Mutating a nanobody against a Bacteroidota N-acetyltransferase

The target was an N-acetyltransferase from Bacteroidota, possibly one domain of a larger protein: MQIRQSEEGEEGRFFAVDGEEEIGGMYYTYAPDGKMIIDHTEVSEAYEGKGIGKELLSSLVDFVRVKKIKVIPHCTYAVAVFKKTSSWQDVLADH

The starting binder was a nanobody (VHH): QVQLQESGGGLVQAGGSLRLSCAASGSAIMFYGMGWYRQAPGKQRELVAHSGLIGGRKYADSVKGRFTISRDNAKNTVYLQMNSLKPEDTAVYYCNARRLRYGVIIYDYWGQGTQVTVSS

This is the structural model for those sequences.
Amino acid sequence: MQIRQSEEGEEGRFFAVDGEEEIGGMYYTYAPDGKMIIDHTEVSEAYEGKGIGKELLSSLVDFVRVKKIKVIPHCTYAVAVFKKTSSWQDVLADH
Amino acid sequence: QVQLQESGGGLVQAGGSLRLSCAASGSAIMFYGMGWYRQAPGKQRELVAHSGLIGGRKYADSVKGRFTISRDNAKNTVYLQMNSLKPEDTAVYYCNARRLRYGVIIYDYWGQGTQVTVSS
């Protein structure tokens, strides 16, 4: 399983692949001030409960730390994981 | 801004097949939920098929087993393969691209539609 990123203009995603199959994704947009808004997280039903969403968010956190981007989570999954993962909270725009 | 252009509509006899295409520009379809809707004269627009971002596909009960939605992200195009067509499938078919945030539609783009007419 590999995590990849695609970004075009103000839209982007981190996505997980297993072979040729996309099995999960975390979707974001950039706000006008440059903050990243996490819009939606989706994982294939067959792969639920395997930590794919957390791996997607981990990759996103690494990316925004390097880029010095602050994050606004606007999906319930990302909000919940950030709440439980204090070591990642430094990237939150309201932290 | 996403611009959507449908093609592949036309006149076909009952039992026949058509493949609709929706070419997108201005943004990549990989970031959007993609769908096909249809509207017959005097009726409400109804969902025909929806392709979620990851793996999820939904179909109207009236088309299950006959229609298939698919995507080609490299060509930035979504398709609707329509088999075993019936006169009641006659409608204008619209391509849709949607983006959600916290379950609320934040972007909602529509094509101009393509006519499908199924003769008995």

The site lay mostly on the target's β-strands, where acidic E11, D39 and E42 accompanied Y27 and a loop bearing H74. The binder's CDR1 met the target around E11 and R13, CDR2 covered Y27 and E42, and CDR3 reached from E11 to D39 and H74. Numbering is sequential along each chain and follows no antibody scheme.

All structures and binding effects were computational predictions, with nothing measured experimentally. A script made each candidate by mutating the parent, the best design up to that point.

Candidate 1. G52N, in CDR2, had a negative predicted effect. Glycine had only grazed target E42, whereas asparagine rested against it and formed a hydrogen bond. Binder I54 also reached target V43. These gains did not explain the result, and the starting design remained the parent.

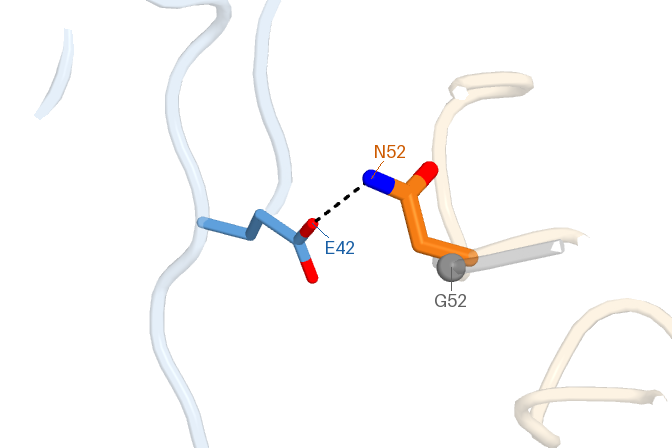
G52N beside target E42, with the old residue in gray, the new one in orange and the target in blue. Throughout, dashed lines are the polar contacts of just the one model drawn; some don't hold up in repeat predictions, and the text doesn't count them.

Candidate 2. S27V+A28S+R99K+R101D, spanning CDR1 and CDR3, was expected to reduce affinity. V27 lost serine's hydrogen bond to target E11. K99 kept a salt bridge to that glutamate, but neither K99 nor D101 replaced the arginines' bridges to target D39. Poorer charge pairing was a plausible cause, although no mutation was tested separately.

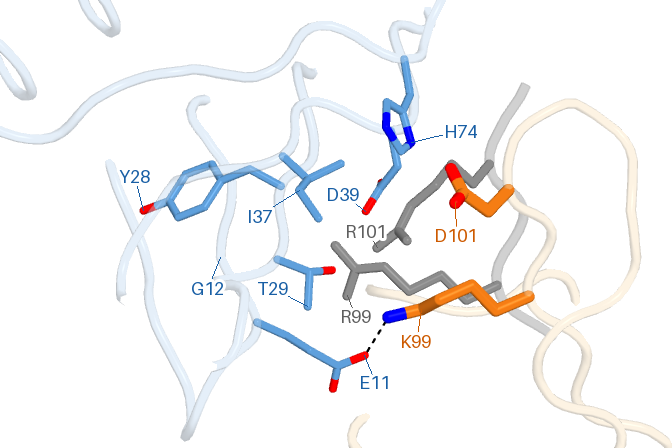
R101D and R99K among target E11, Y28, T29, D39 and H74.

Candidate 3. G52R was expected to enhance affinity and became the parent. In place of glycine's marginal contact, this CDR2 arginine formed a salt bridge with target E42. Its positive charge probably suited the carboxylate better than neutral asparagine had.

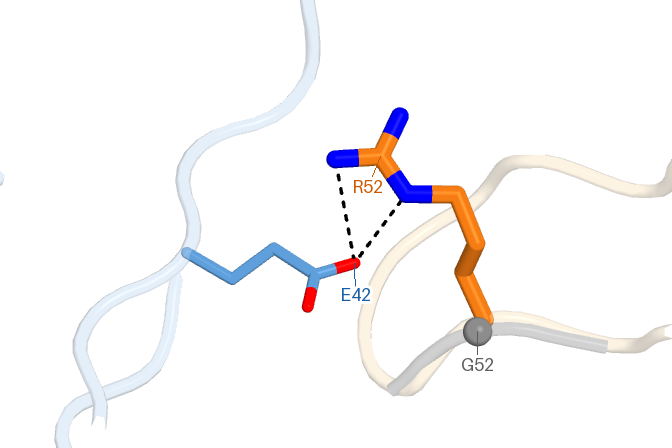
G52R beside target E42.

Candidate 4. For L53P, in CDR2, the predicted effect was strongly negative. Proline lay against target Y27 as leucine had, but neighboring binder I54 lost contact with target G25 and S44. Proline restricts the backbone and may have strained this version of the loop.

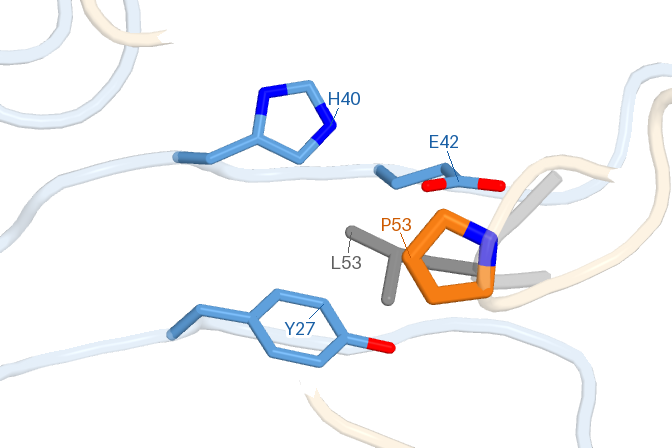
L53P with target Y27, H40 and E42.

Candidate 5. L53V was expected to reduce affinity sharply. Leucine had rested on target Y27, but the valine variant could not be placed reliably on the target. A shorter side chain that branches next to the backbone may have fitted CDR2 poorly.

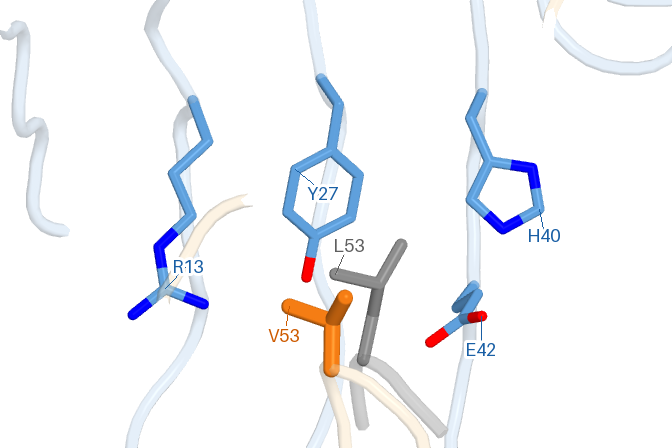
L53V with target R13, Y27, H40 and E42.

Candidate 6. L100W, in CDR3, had a negative predicted effect. Like leucine, tryptophan only skimmed target D39 and H40, so its large ring added no substantial packing. Binder L53 gained a backbone hydrogen bond to target E42, leaving the decline without a clear explanation.

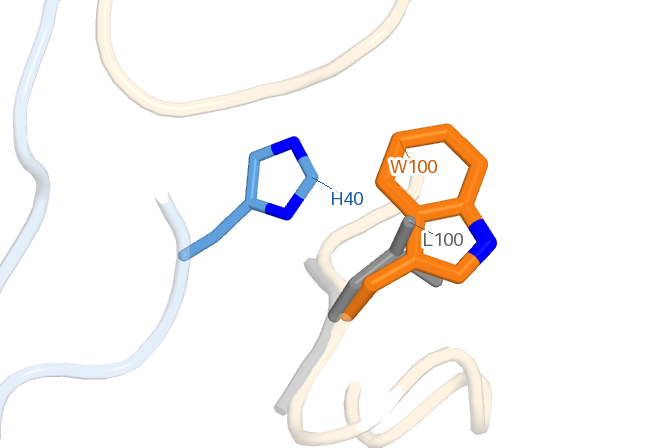
L100W near target H40.

Candidate 7. The predicted effect of S27N, in CDR1, was strongly negative. Asparagine preserved the hydrogen bond to target E11, but binder Y32 lost its packing there. In CDR3, R101 and Y102 lost their hydrogen bonds to target T29 and H74, respectively. Accommodating the larger side chain may have shifted the whole binder.

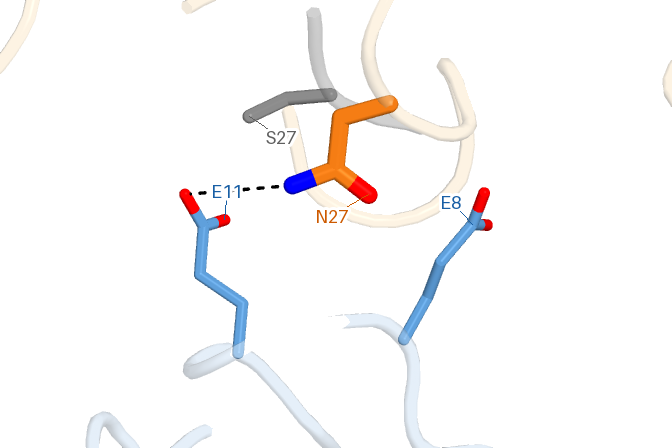
S27N beside target E8 and E11.

Candidate 8. L53I was expected to reduce affinity greatly. With isoleucine replacing the leucine against target Y27, no dependable binding arrangement emerged. Because the two are isomers, shape was a likelier cause than size: isoleucine, like valine, branches beside the backbone.

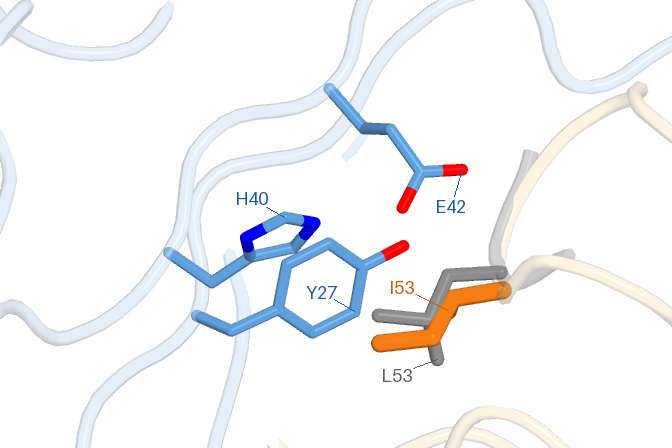
L53I with target Y27, H40 and E42.

Candidate 9. Y32R+L53H+L100A+Y102M, involving all three CDRs, had a strongly negative predicted effect. It replaced side chains that had lain against target E11, Y27 and the H74 loop. The new complex was too uncertain to reveal which replacement mattered.

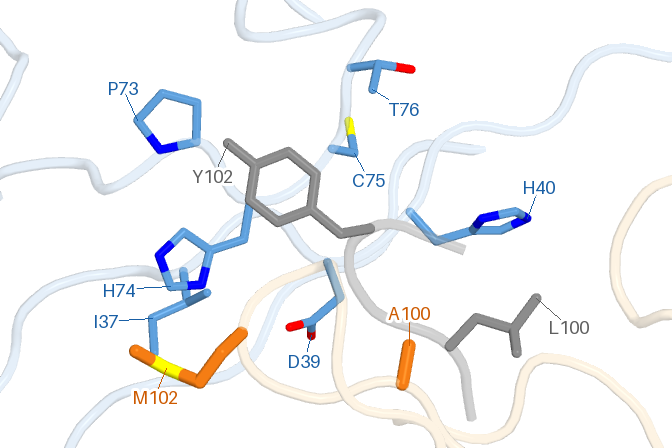
Y102M and L100A, overlaid on the parent's pose, near target D39, H40, H74, C75 and T76.

Candidate 10. M30F+R52G+I54G+L100R was expected to reduce affinity markedly. The glycines removed the arginine paired with target E42 and the isoleucine covering target E22 through G25. Stripping CDR2 this way plausibly cost both contact and rigidity, but there was no trustworthy pose to confirm it.

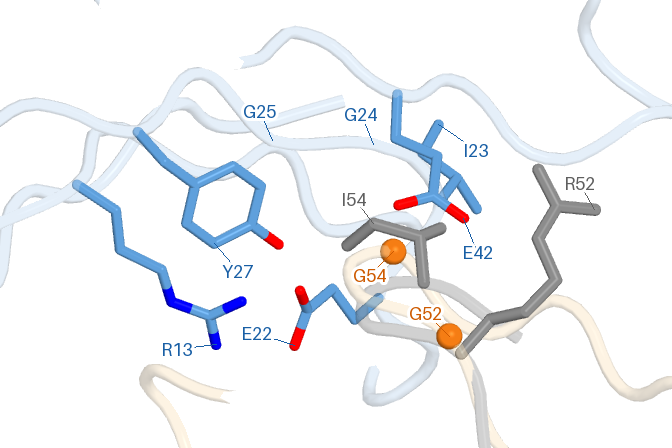
I54G and R52G with target E22, I23, G24, G25 and E42.

Candidate 11. For L53V+R101K+Y102H+I106R, the predicted effect was strongly negative. The binder's position became uncertain, hiding the fate of its CDR3 contacts with target D39 and H74. L53V had been damaging alone, so this said little about the other mutations.

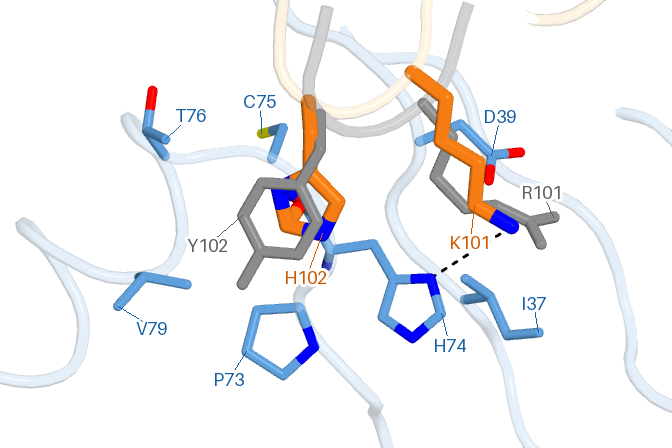
Y102H and R101K near target I37, D39, H74 and C75.

Candidate 12. Y102G, in CDR3, was expected to enhance affinity greatly, and joined R52 in the new parent. Tyrosine had lain along target H74, C75 and T76, with a hydrogen bond from its backbone to that of H74. Glycine gave these up and bonded to the backbone of target D39 instead. Its flexibility and lack of bulk probably let the loop settle against the strand.

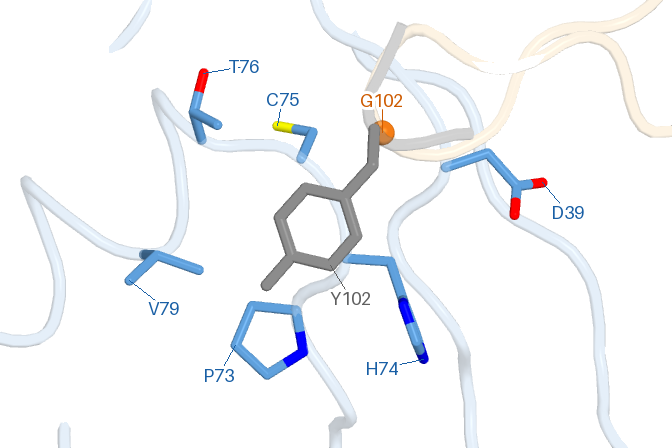
Y102G with target D39, H74, C75 and T76.

Candidate 13. G33E+R52T+L53P+G56V had a positive predicted effect, and all four mutations were carried forward. T52 exchanged the salt bridge to target E42 for a hydrogen bond, while P53 maintained contact with target Y27. E33 only brushed target H40, and V56 found no lasting partner. Binder F31 gained target S6, while I54 lost target G25. Proline had been harmful alone, so its new neighbors or the earlier Y102G may have accommodated it, though no single mutation could be credited.

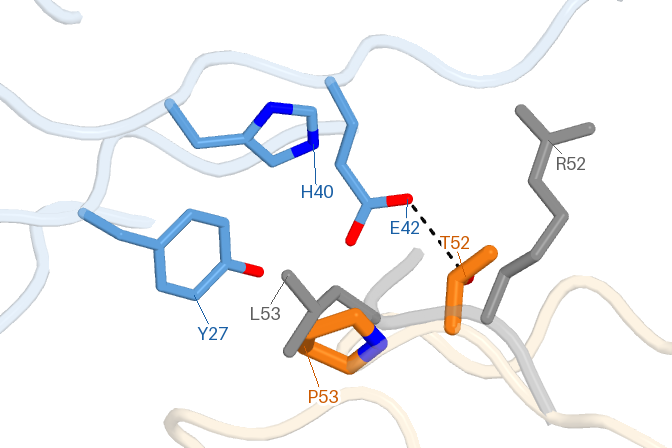
L53P and R52T with target Y27, H40 and E42.

Candidate 14. R99I, in CDR3, was expected to reduce affinity. Arginine had formed salt bridges with target E11 and D39 and a hydrogen bond to the backbone of target Y28. Isoleucine merely leaned on E11, and a hydrocarbon side chain was presumably a poor match for this acidic patch.

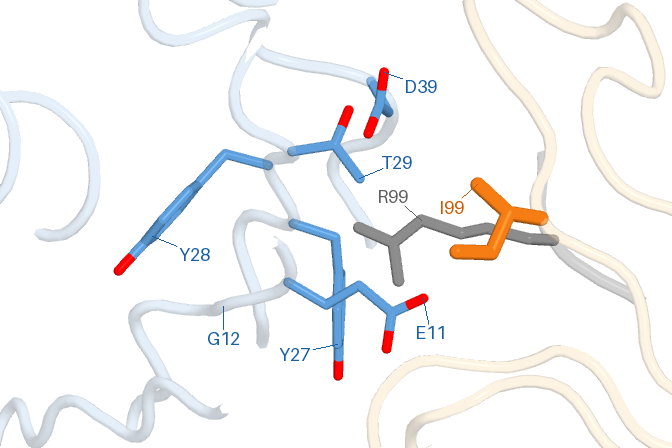
R99I among target E11, Y28 and D39.

Candidate 15. P53F left predicted affinity essentially unchanged. Phenylalanine kept proline's contact with target Y27, reached target H40 and added backbone hydrogen bonds to target Y27 and E42. Losses elsewhere may have offset this: binder M30 left target R13, I54 left target E22, and R99 lost its bridge to target E11. The parent kept P53.

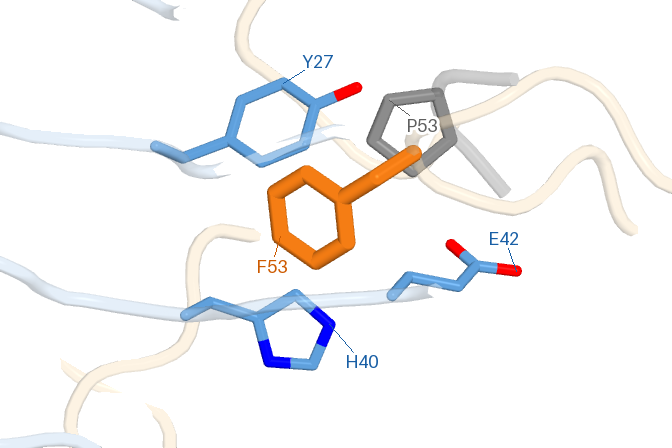
P53F with target Y27, H40 and E42.

Candidate 16. A28E+Y32F+R99T+L100M had a strongly negative predicted effect. Binder Y32 had hydrogen-bonded to target E11, and R99 had paired with target E11 and D39. The mutations removed a hydroxyl and a positive charge while adding an acid near target E8. Charge mismatch was plausible, but the complex could not be modeled with confidence.

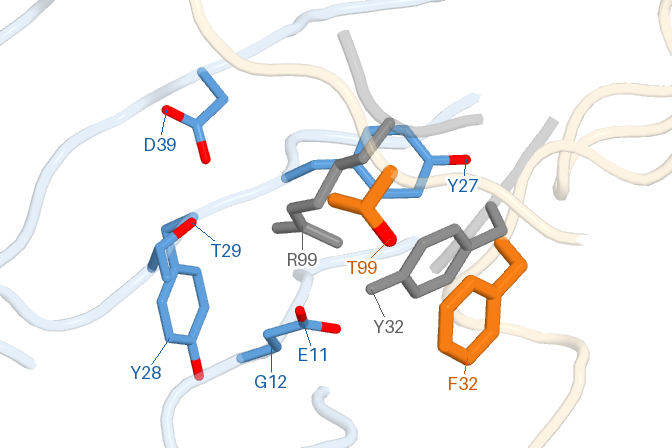
R99T and Y32F near target E11, Y28 and D39.

Candidate 17. M30L+F31Y+E33R+L100V was expected to reduce affinity substantially. Binder M30 had rested on target R13, and F31 had nestled among target S6, E8 and E11 through R13. Even conservative changes might have disturbed this CDR1 fit, but without a reliable structure their effects could not be separated from the charge reversal at 33 or from L100V.

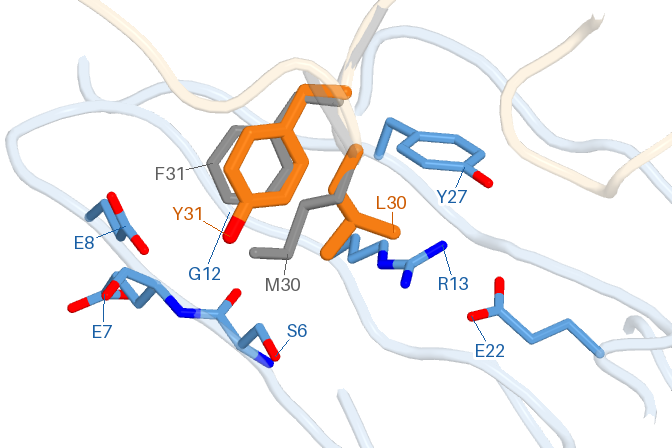
F31Y and M30L, overlaid on the parent's pose, near target S6, E8, G12 and R13.

The best design was candidate 13, which carried G33E+G52T+L53P+G56V+Y102G relative to the start. Its interface was modeled confidently, and its overall predicted effect was strongly positive.

Its sequence was: QVQLQESGGGLVQAGGSLRLSCAASGSAIMFYEMGWYRQAPGKQRELVAHSTPIGVRKYADSVKGRFTISRDNAKNTVYLQMNSLKPEDTAVYYCNARRLRGGVIIYDYWGQGTQVTVSS

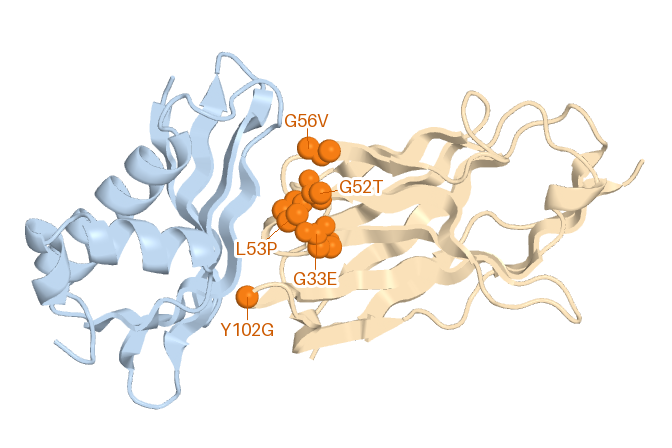
The final complex, with the target in pale blue, the binder in pale orange and side chains that differ from the start as orange spheres.

Against this target, the predictions favored a binder with arginines at 99 and 101 facing the acidic patch of target E11 and D39, followed by a glycine at 102 that could pair backbone to backbone with the strand. In CDR1, they favored a small serine at 27 bonding to target E11. The best design also kept M30, F31 and Y32 around target E11 and R13, and hydrophobic I54 in CDR2, although these, like R101, were only ever changed in combinations.

CDR2 preferences depended on context. Target E42 was best served by arginine at binder position 52, or by threonine alongside its accompanying mutations. Target Y27 took a nonpolar partner at 53: leucine in the earlier setting, and proline or phenylalanine in the later one. The predictions disfavored asparagine at 27 or 52, valine or isoleucine at 53, tryptophan at 100, and removing the positive charge at 99.